# Varying an antibody Fv against the bacterial ribonuclease P protein

The antibody covered a surface made of beta strands, their neighbouring loops and part of a helix. Lysine and arginine side chains lay there among nonpolar and polar ones, beside an acidic stretch of loop. This surface belonged to the protein component of bacterial ribonuclease P, the enzyme that trims the 5′ ends of precursor tRNAs.

Target sequence: MKPRFRITRAIDFKRVRHLGKTYTHPLAVLKIAQGEAENSRAGIITGKSIGNAVVRNRAKRRLRATLSKFLPFLIKPSDLLVIAREPINNATSVDLINAVKQLLNRAELIDSEDYDAGRPAS

Starting Fv: VH: QITLKESGPTLVKPTQTLTLTCTFSGFSLSNPLVSMSWIRQPPGKALEWLASIKYNGKKYYNPSLKSRLTVTKDTSKNQVVLTMTNMDPVDTATYYCARTDYRTFDYWGQGTLVTVSS VL: DIQMTQSPSSLSTSVGDRVTITCRASQDIYNDLAWYQQKPGKAPKLLIYDAKTLQSGVASRFSGSGSGTDFTFTISSLQPEDVATYFCQQGYSLPLTFGQGTKLEIK

All structures and outcomes described here came from computation, and none was measured in the laboratory. The prefixes H: and L: mark the antibody's heavy and light chains, and residues without a prefix belong to the target. Numbering is sequential along each chain and follows no antibody scheme. Each design was made from, and compared with, the best one so far, called the template.

1. With L:p.Asp50Glu, in CDR-L2, predicted binding was greatly reduced. L:Asp50 had rested against Lys21, formed a salt bridge with it and hydrogen-bonded to the backbone of Thr22. The variant could not be placed reliably on the target, so its contacts were unknown. Glutamate keeps the charge but adds a methylene group, which suggested that this site was sensitive to the length of the acid.

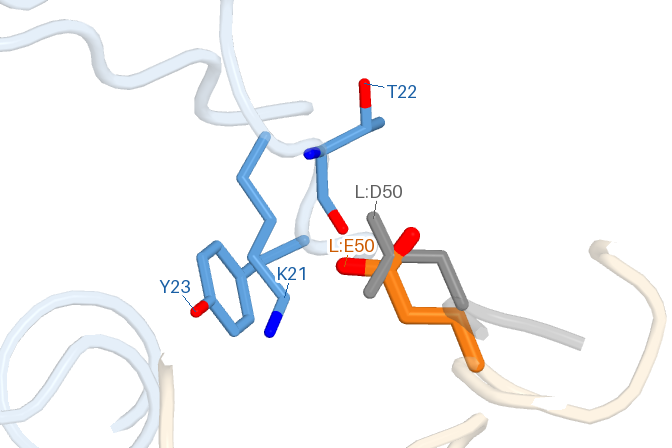
The L:p.Asp50Glu swap beside Lys21, Thr22 and Tyr23, with the old side chain in gray, the new one in orange and target residues in blue. Here and below, any dashes link polar atoms that lie close in one sampled model; the text follows the consensus of the predictions, so the two can differ.

2. The CDR-H1 swap H:p.Leu33Trp was predicted to be highly advantageous. Leucine had touched only Gln34 and Lys76, whereas tryptophan kept both and also reached Ile32, Ser78 and Leu109. The broad indole ring probably covered more of this strand and loop surface, including the carbon-rich parts of polar side chains. This design became the template.

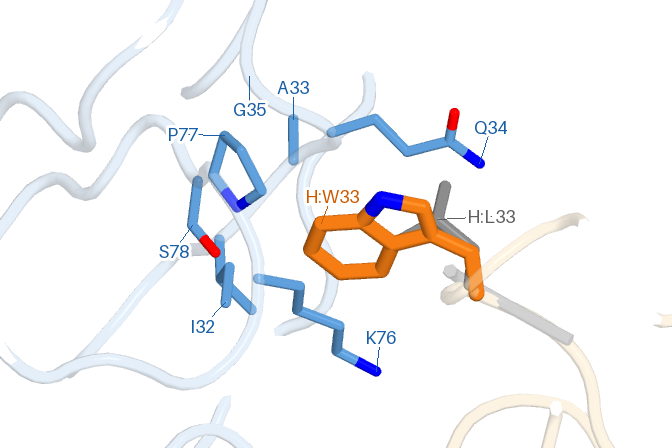
The H:p.Leu33Trp swap with target residues Ile32 to Gly35 and Lys76 to Ser78.

3. Two swaps came together, H:p.Asp106Arg in CDR-H3 and L:p.Gly91Ser in CDR-L3, and predicted binding was improved. Neither position had a lasting contact with the target before or after. Elsewhere, two hydrogen bonds disappeared, from the H:Tyr102 backbone to Lys21 and from L:Asp50 to the Thr22 backbone. The contacts did not explain the gain, and neither swap could be credited alone. Both were carried forward.

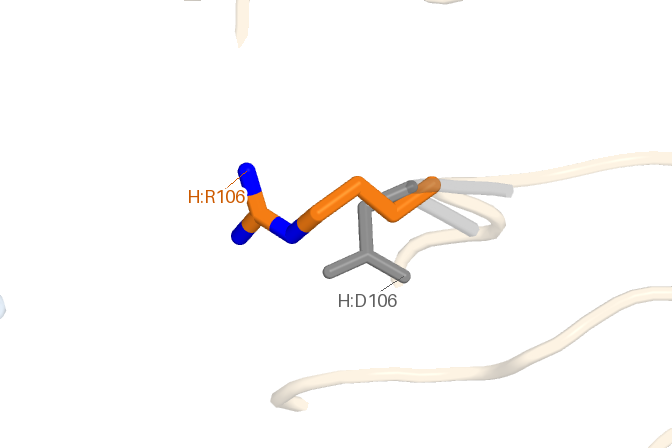
The H:p.Asp106Arg swap, with no target residue near enough to be drawn.

4. Predicted binding was reduced by H:p.Trp33Tyr. Tyrosine still lay against Gln34 and Lys76, and it made hydrogen bonds to Ser78 and the backbones of Gly35 and Pro77, while H:Tyr55 gained one to the Ile75 backbone. However, tryptophan's packing against Ile32, Ser78 and Leu109 was lost. Broad coverage seemed to be worth more here than extra hydrogen bonds, which must first displace water. H:Trp33 stayed.

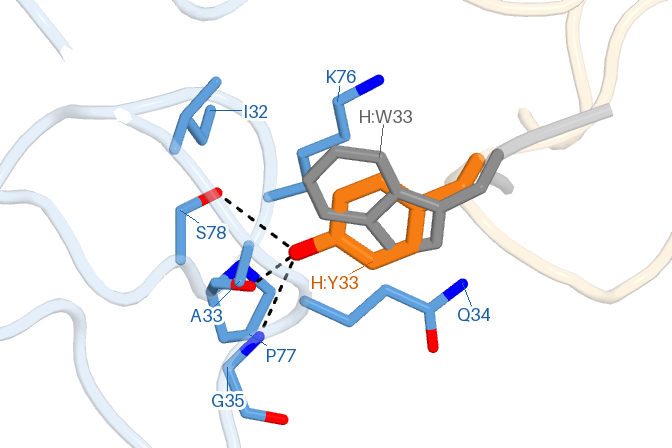
The H:p.Trp33Tyr swap among target residues including Ile32, Gln34, Gly35, Lys76, Pro77 and Ser78.

5. Next door in CDR-H1, H:p.Pro32Tyr was predicted to be tolerated. Proline had touched Lys76 and hydrogen-bonded to it through the antibody backbone. Tyrosine lost that bond but contacted both Lys76 and Pro77, and hydrogen bonds appeared from H:Tyr55 and L:Asp50 to the backbones of Ile75 and Thr22, respectively. Gains and losses may have cancelled, and the template kept its proline.

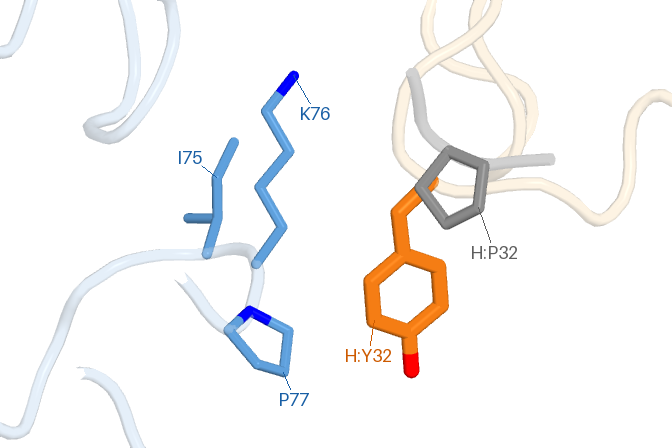
The H:p.Pro32Tyr swap next to Ile75, Lys76 and Pro77.

6. In CDR-L1, L:p.Tyr30Trp was predicted to be severely damaging. Tyrosine had nestled against His25, Pro26, Gln102 and Arg106, between a loop and the helix, with a hydrogen bond to Gln102. Tryptophan lost that bond and the His25 contact. The larger ring probably fitted this spot poorly, and it was not adopted.

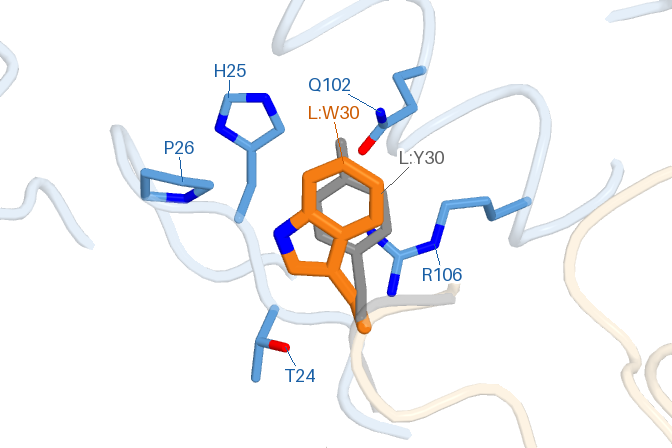
The L:p.Tyr30Trp swap with Thr24, His25, Pro26, Gln102 and Arg106.

7. At the same position, L:p.Tyr30Leu reduced predicted binding. Of tyrosine's partners, leucine retained only Arg106. New hydrogen bonds from H:Tyr55 to the Ile75 backbone and from H:Arg103 to Ser112 did not make up the difference. A shorter, branched side chain apparently could not span loop and helix as the flat ring had, so tyrosine remained.

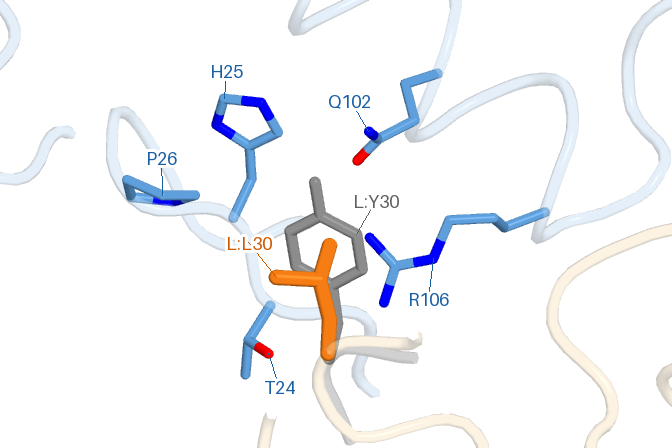
The L:p.Tyr30Leu swap near His25, Pro26, Gln102 and Arg106.

8. With L:p.Asp32Leu, also in CDR-L1, predicted binding was sharply reduced. Aspartate had formed a salt bridge with the target's Arg106, and the leucine variant gave no trustworthy model of the complex. A likely cause was that a nonpolar side chain deprived the arginine of its countercharge. The template stood.

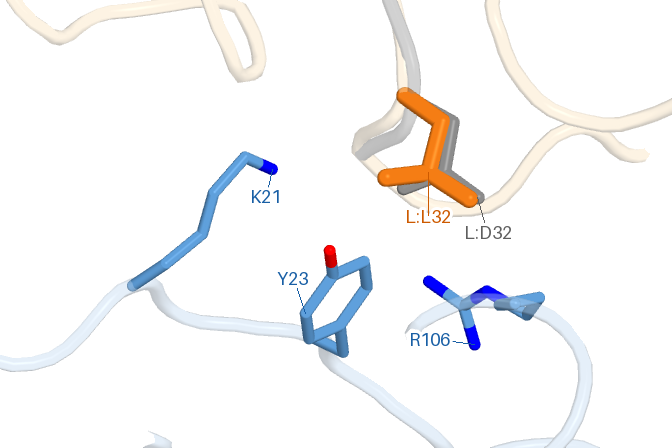
The L:p.Asp32Leu variant laid onto the template's pose, with Lys21, Tyr23 and Arg106.

9. The swap L:p.Asp32Glu was predicted to be very damaging as well. Glutamate preserved the salt bridge to Arg106 and added packing against Tyr23 and Arg106, so the contacts alone did not account for the loss. The longer side chain may have been crowded or strained. Together with design 8, this suggested a need for both negative charge and short reach, and aspartate was retained.

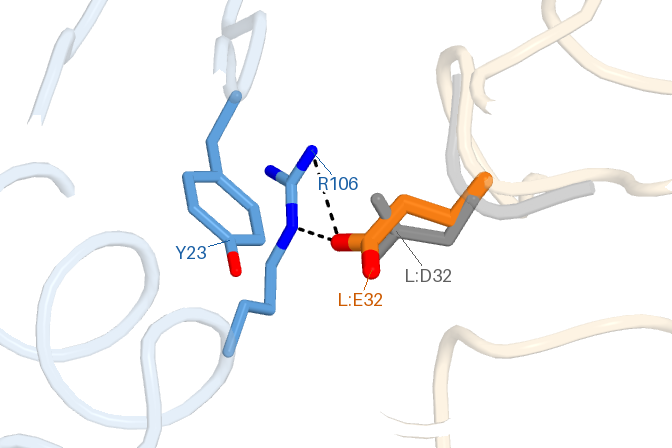
The L:p.Asp32Glu swap beside Tyr23 and Arg106.

10. In CDR-H3, H:p.Tyr102Ile left predicted binding essentially unchanged. The template's tyrosine had leaned on Lys21, and isoleucine touched Ala107 and Glu108 in addition. H:Tyr55 and L:Asp50 gained hydrogen bonds to the Ile75 and Thr22 backbones, while the H:Pro32 backbone lost its bond to Lys76. An aromatic ring seemed dispensable here, but the swap was not carried forward.

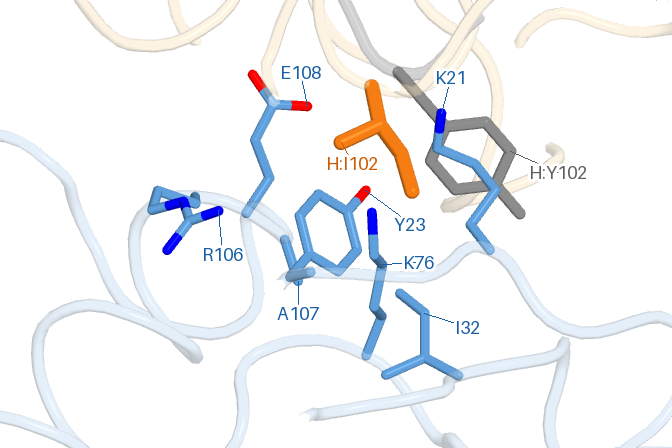
The H:p.Tyr102Ile swap with target residues including Lys21, Tyr23, Ile32, Ala107 and Glu108.

11. Further along CDR-H3, H:p.Thr104Glu improved predicted binding. Threonine had made no persistent contact with the target, whereas glutamate formed a salt bridge with Lys21. The framework residue L:Tyr49 also settled against that lysine, and L:Asp50 regained its bond to the Thr22 backbone. The added length and charge probably helped both chains enclose Lys21. This design became the template.

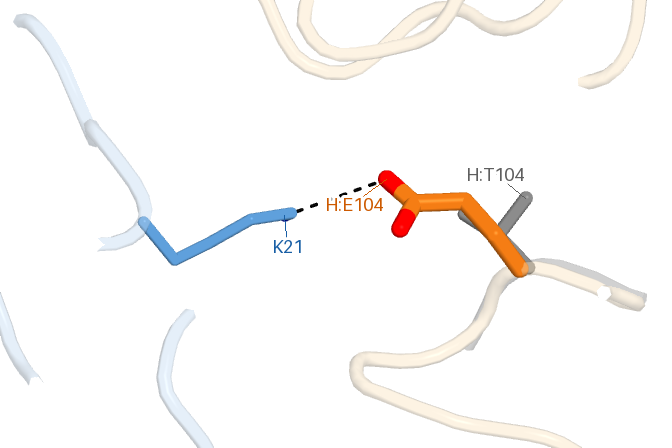
The H:p.Thr104Glu swap with Lys21.

12. Predicted binding was about the same after H:p.Tyr55Phe, in CDR-H2. Either ring only grazed Ile75, and elsewhere L:Tyr92 gained packing against Gln102. The hydroxyl appeared to contribute little at this marginal contact, and the template was left alone.

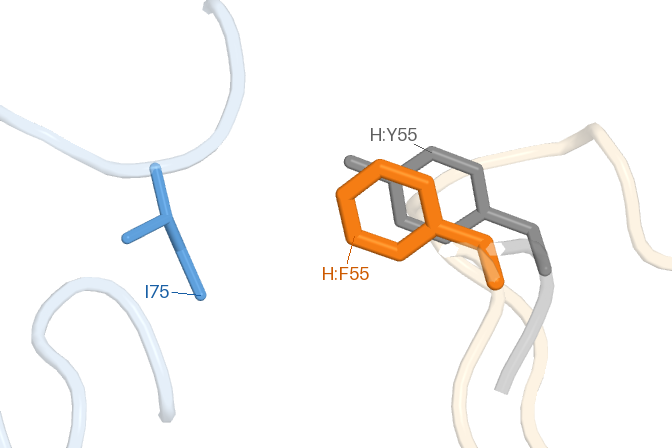
The H:p.Tyr55Phe swap near Ile75.

13. Back in CDR-L1, L:p.Tyr30Phe was predicted to be tolerated. Phenylalanine gave up the hydrogen bond to Gln102 but kept the packing against His25, Pro26, Gln102 and Arg106, and L:Tyr92 also came to rest on Gln102. Set beside designs 6 and 7, this implied that the shape of the six-membered ring mattered more than its hydroxyl. The template kept tyrosine.

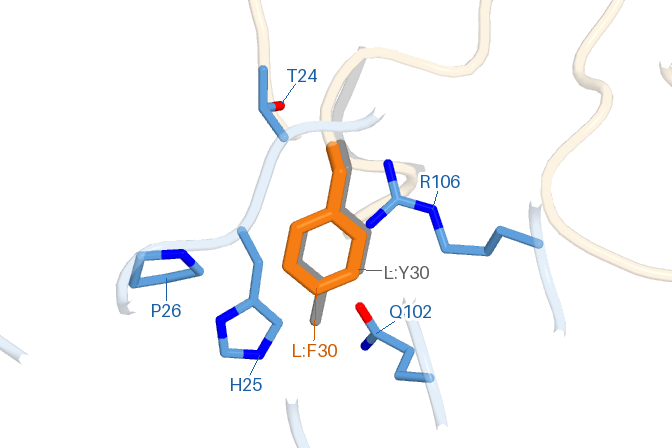
The L:p.Tyr30Phe swap with Thr24, His25, Pro26, Gln102 and Arg106.

14. Combining H:p.Trp33Thr in CDR-H1 with L:p.Asn31Ser in CDR-L1 greatly reduced predicted binding. Tryptophan had covered Ile32, Ala33, Gln34, Lys76 and Ser78, but threonine merely brushed Gln34 and Lys76. Asparagine had packed against Thr24 and hydrogen-bonded to Thr24, Arg106 and the backbones of Thr22 and Thr24, while serine kept only a bond to Thr24. Both smaller side chains lost contacts, so the damage could not be assigned to either alone. Neither swap was kept.

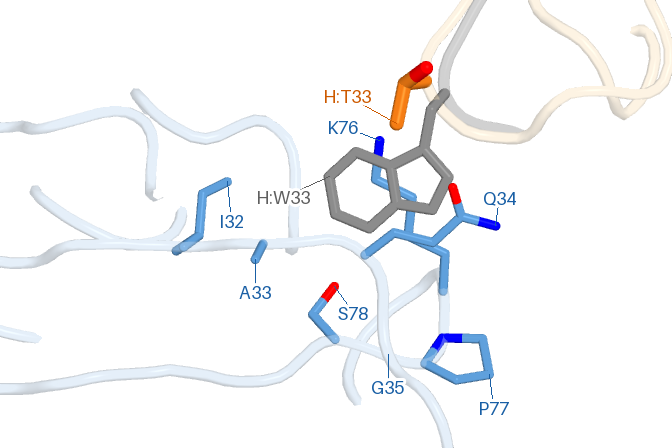
The H:p.Trp33Thr swap with target residues Ile32 to Gly35 and Lys76 to Ser78.

The best design overall was design 11, which carried H:p.Leu33Trp, H:p.Thr104Glu, H:p.Asp106Arg and L:p.Gly91Ser. Its predicted binding was greatly improved over that of the starting Fv, and its interface was modelled with confidence.

Final Fv: VH: QITLKESGPTLVKPTQTLTLTCTFSGFSLSNPWVSMSWIRQPPGKALEWLASIKYNGKKYYNPSLKSRLTVTKDTSKNQVVLTMTNMDPVDTATYYCARTDYREFRYWGQGTLVTVSS VL: DIQMTQSPSSLSTSVGDRVTITCRASQDIYNDLAWYQQKPGKAPKLLIYDAKTLQSGVASRFSGSGSGTDFTFTISSLQPEDVATYFCQQSYSLPLTFGQGTKLEIK

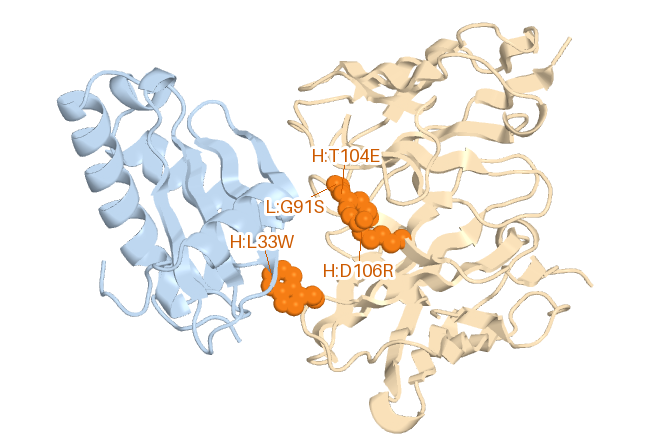
The whole final complex, with the target in pale blue, the binder in pale orange and the side chains that differ from the start as orange spheres.

Against this target, the predictions favored aromatic rings sized to their sites: tryptophan at H:33, spread across Ile32, Gln34 and Lys76, and tyrosine or phenylalanine at L:30, between the His25 loop and the helix. They also favored acids facing the target's basic residues, with short aspartates at L:32 for Arg106 and L:50 for Lys21, and a glutamate at H:104 reaching the same lysine. The modelled interface further included the hydrogen bonds of L:Asn31 and salt bridges from H:Lys54 and H:Arg103 to Glu108 and from H:Lys58 to Asp111, though none of these residues was varied alone. H:32, H:55 and H:102 each tolerated the one alternative tried. The predictions argued against smaller side chains at H:33, tryptophan or leucine at L:30, a nonpolar residue at L:32, and lengthening either light-chain aspartate, even with its charge preserved.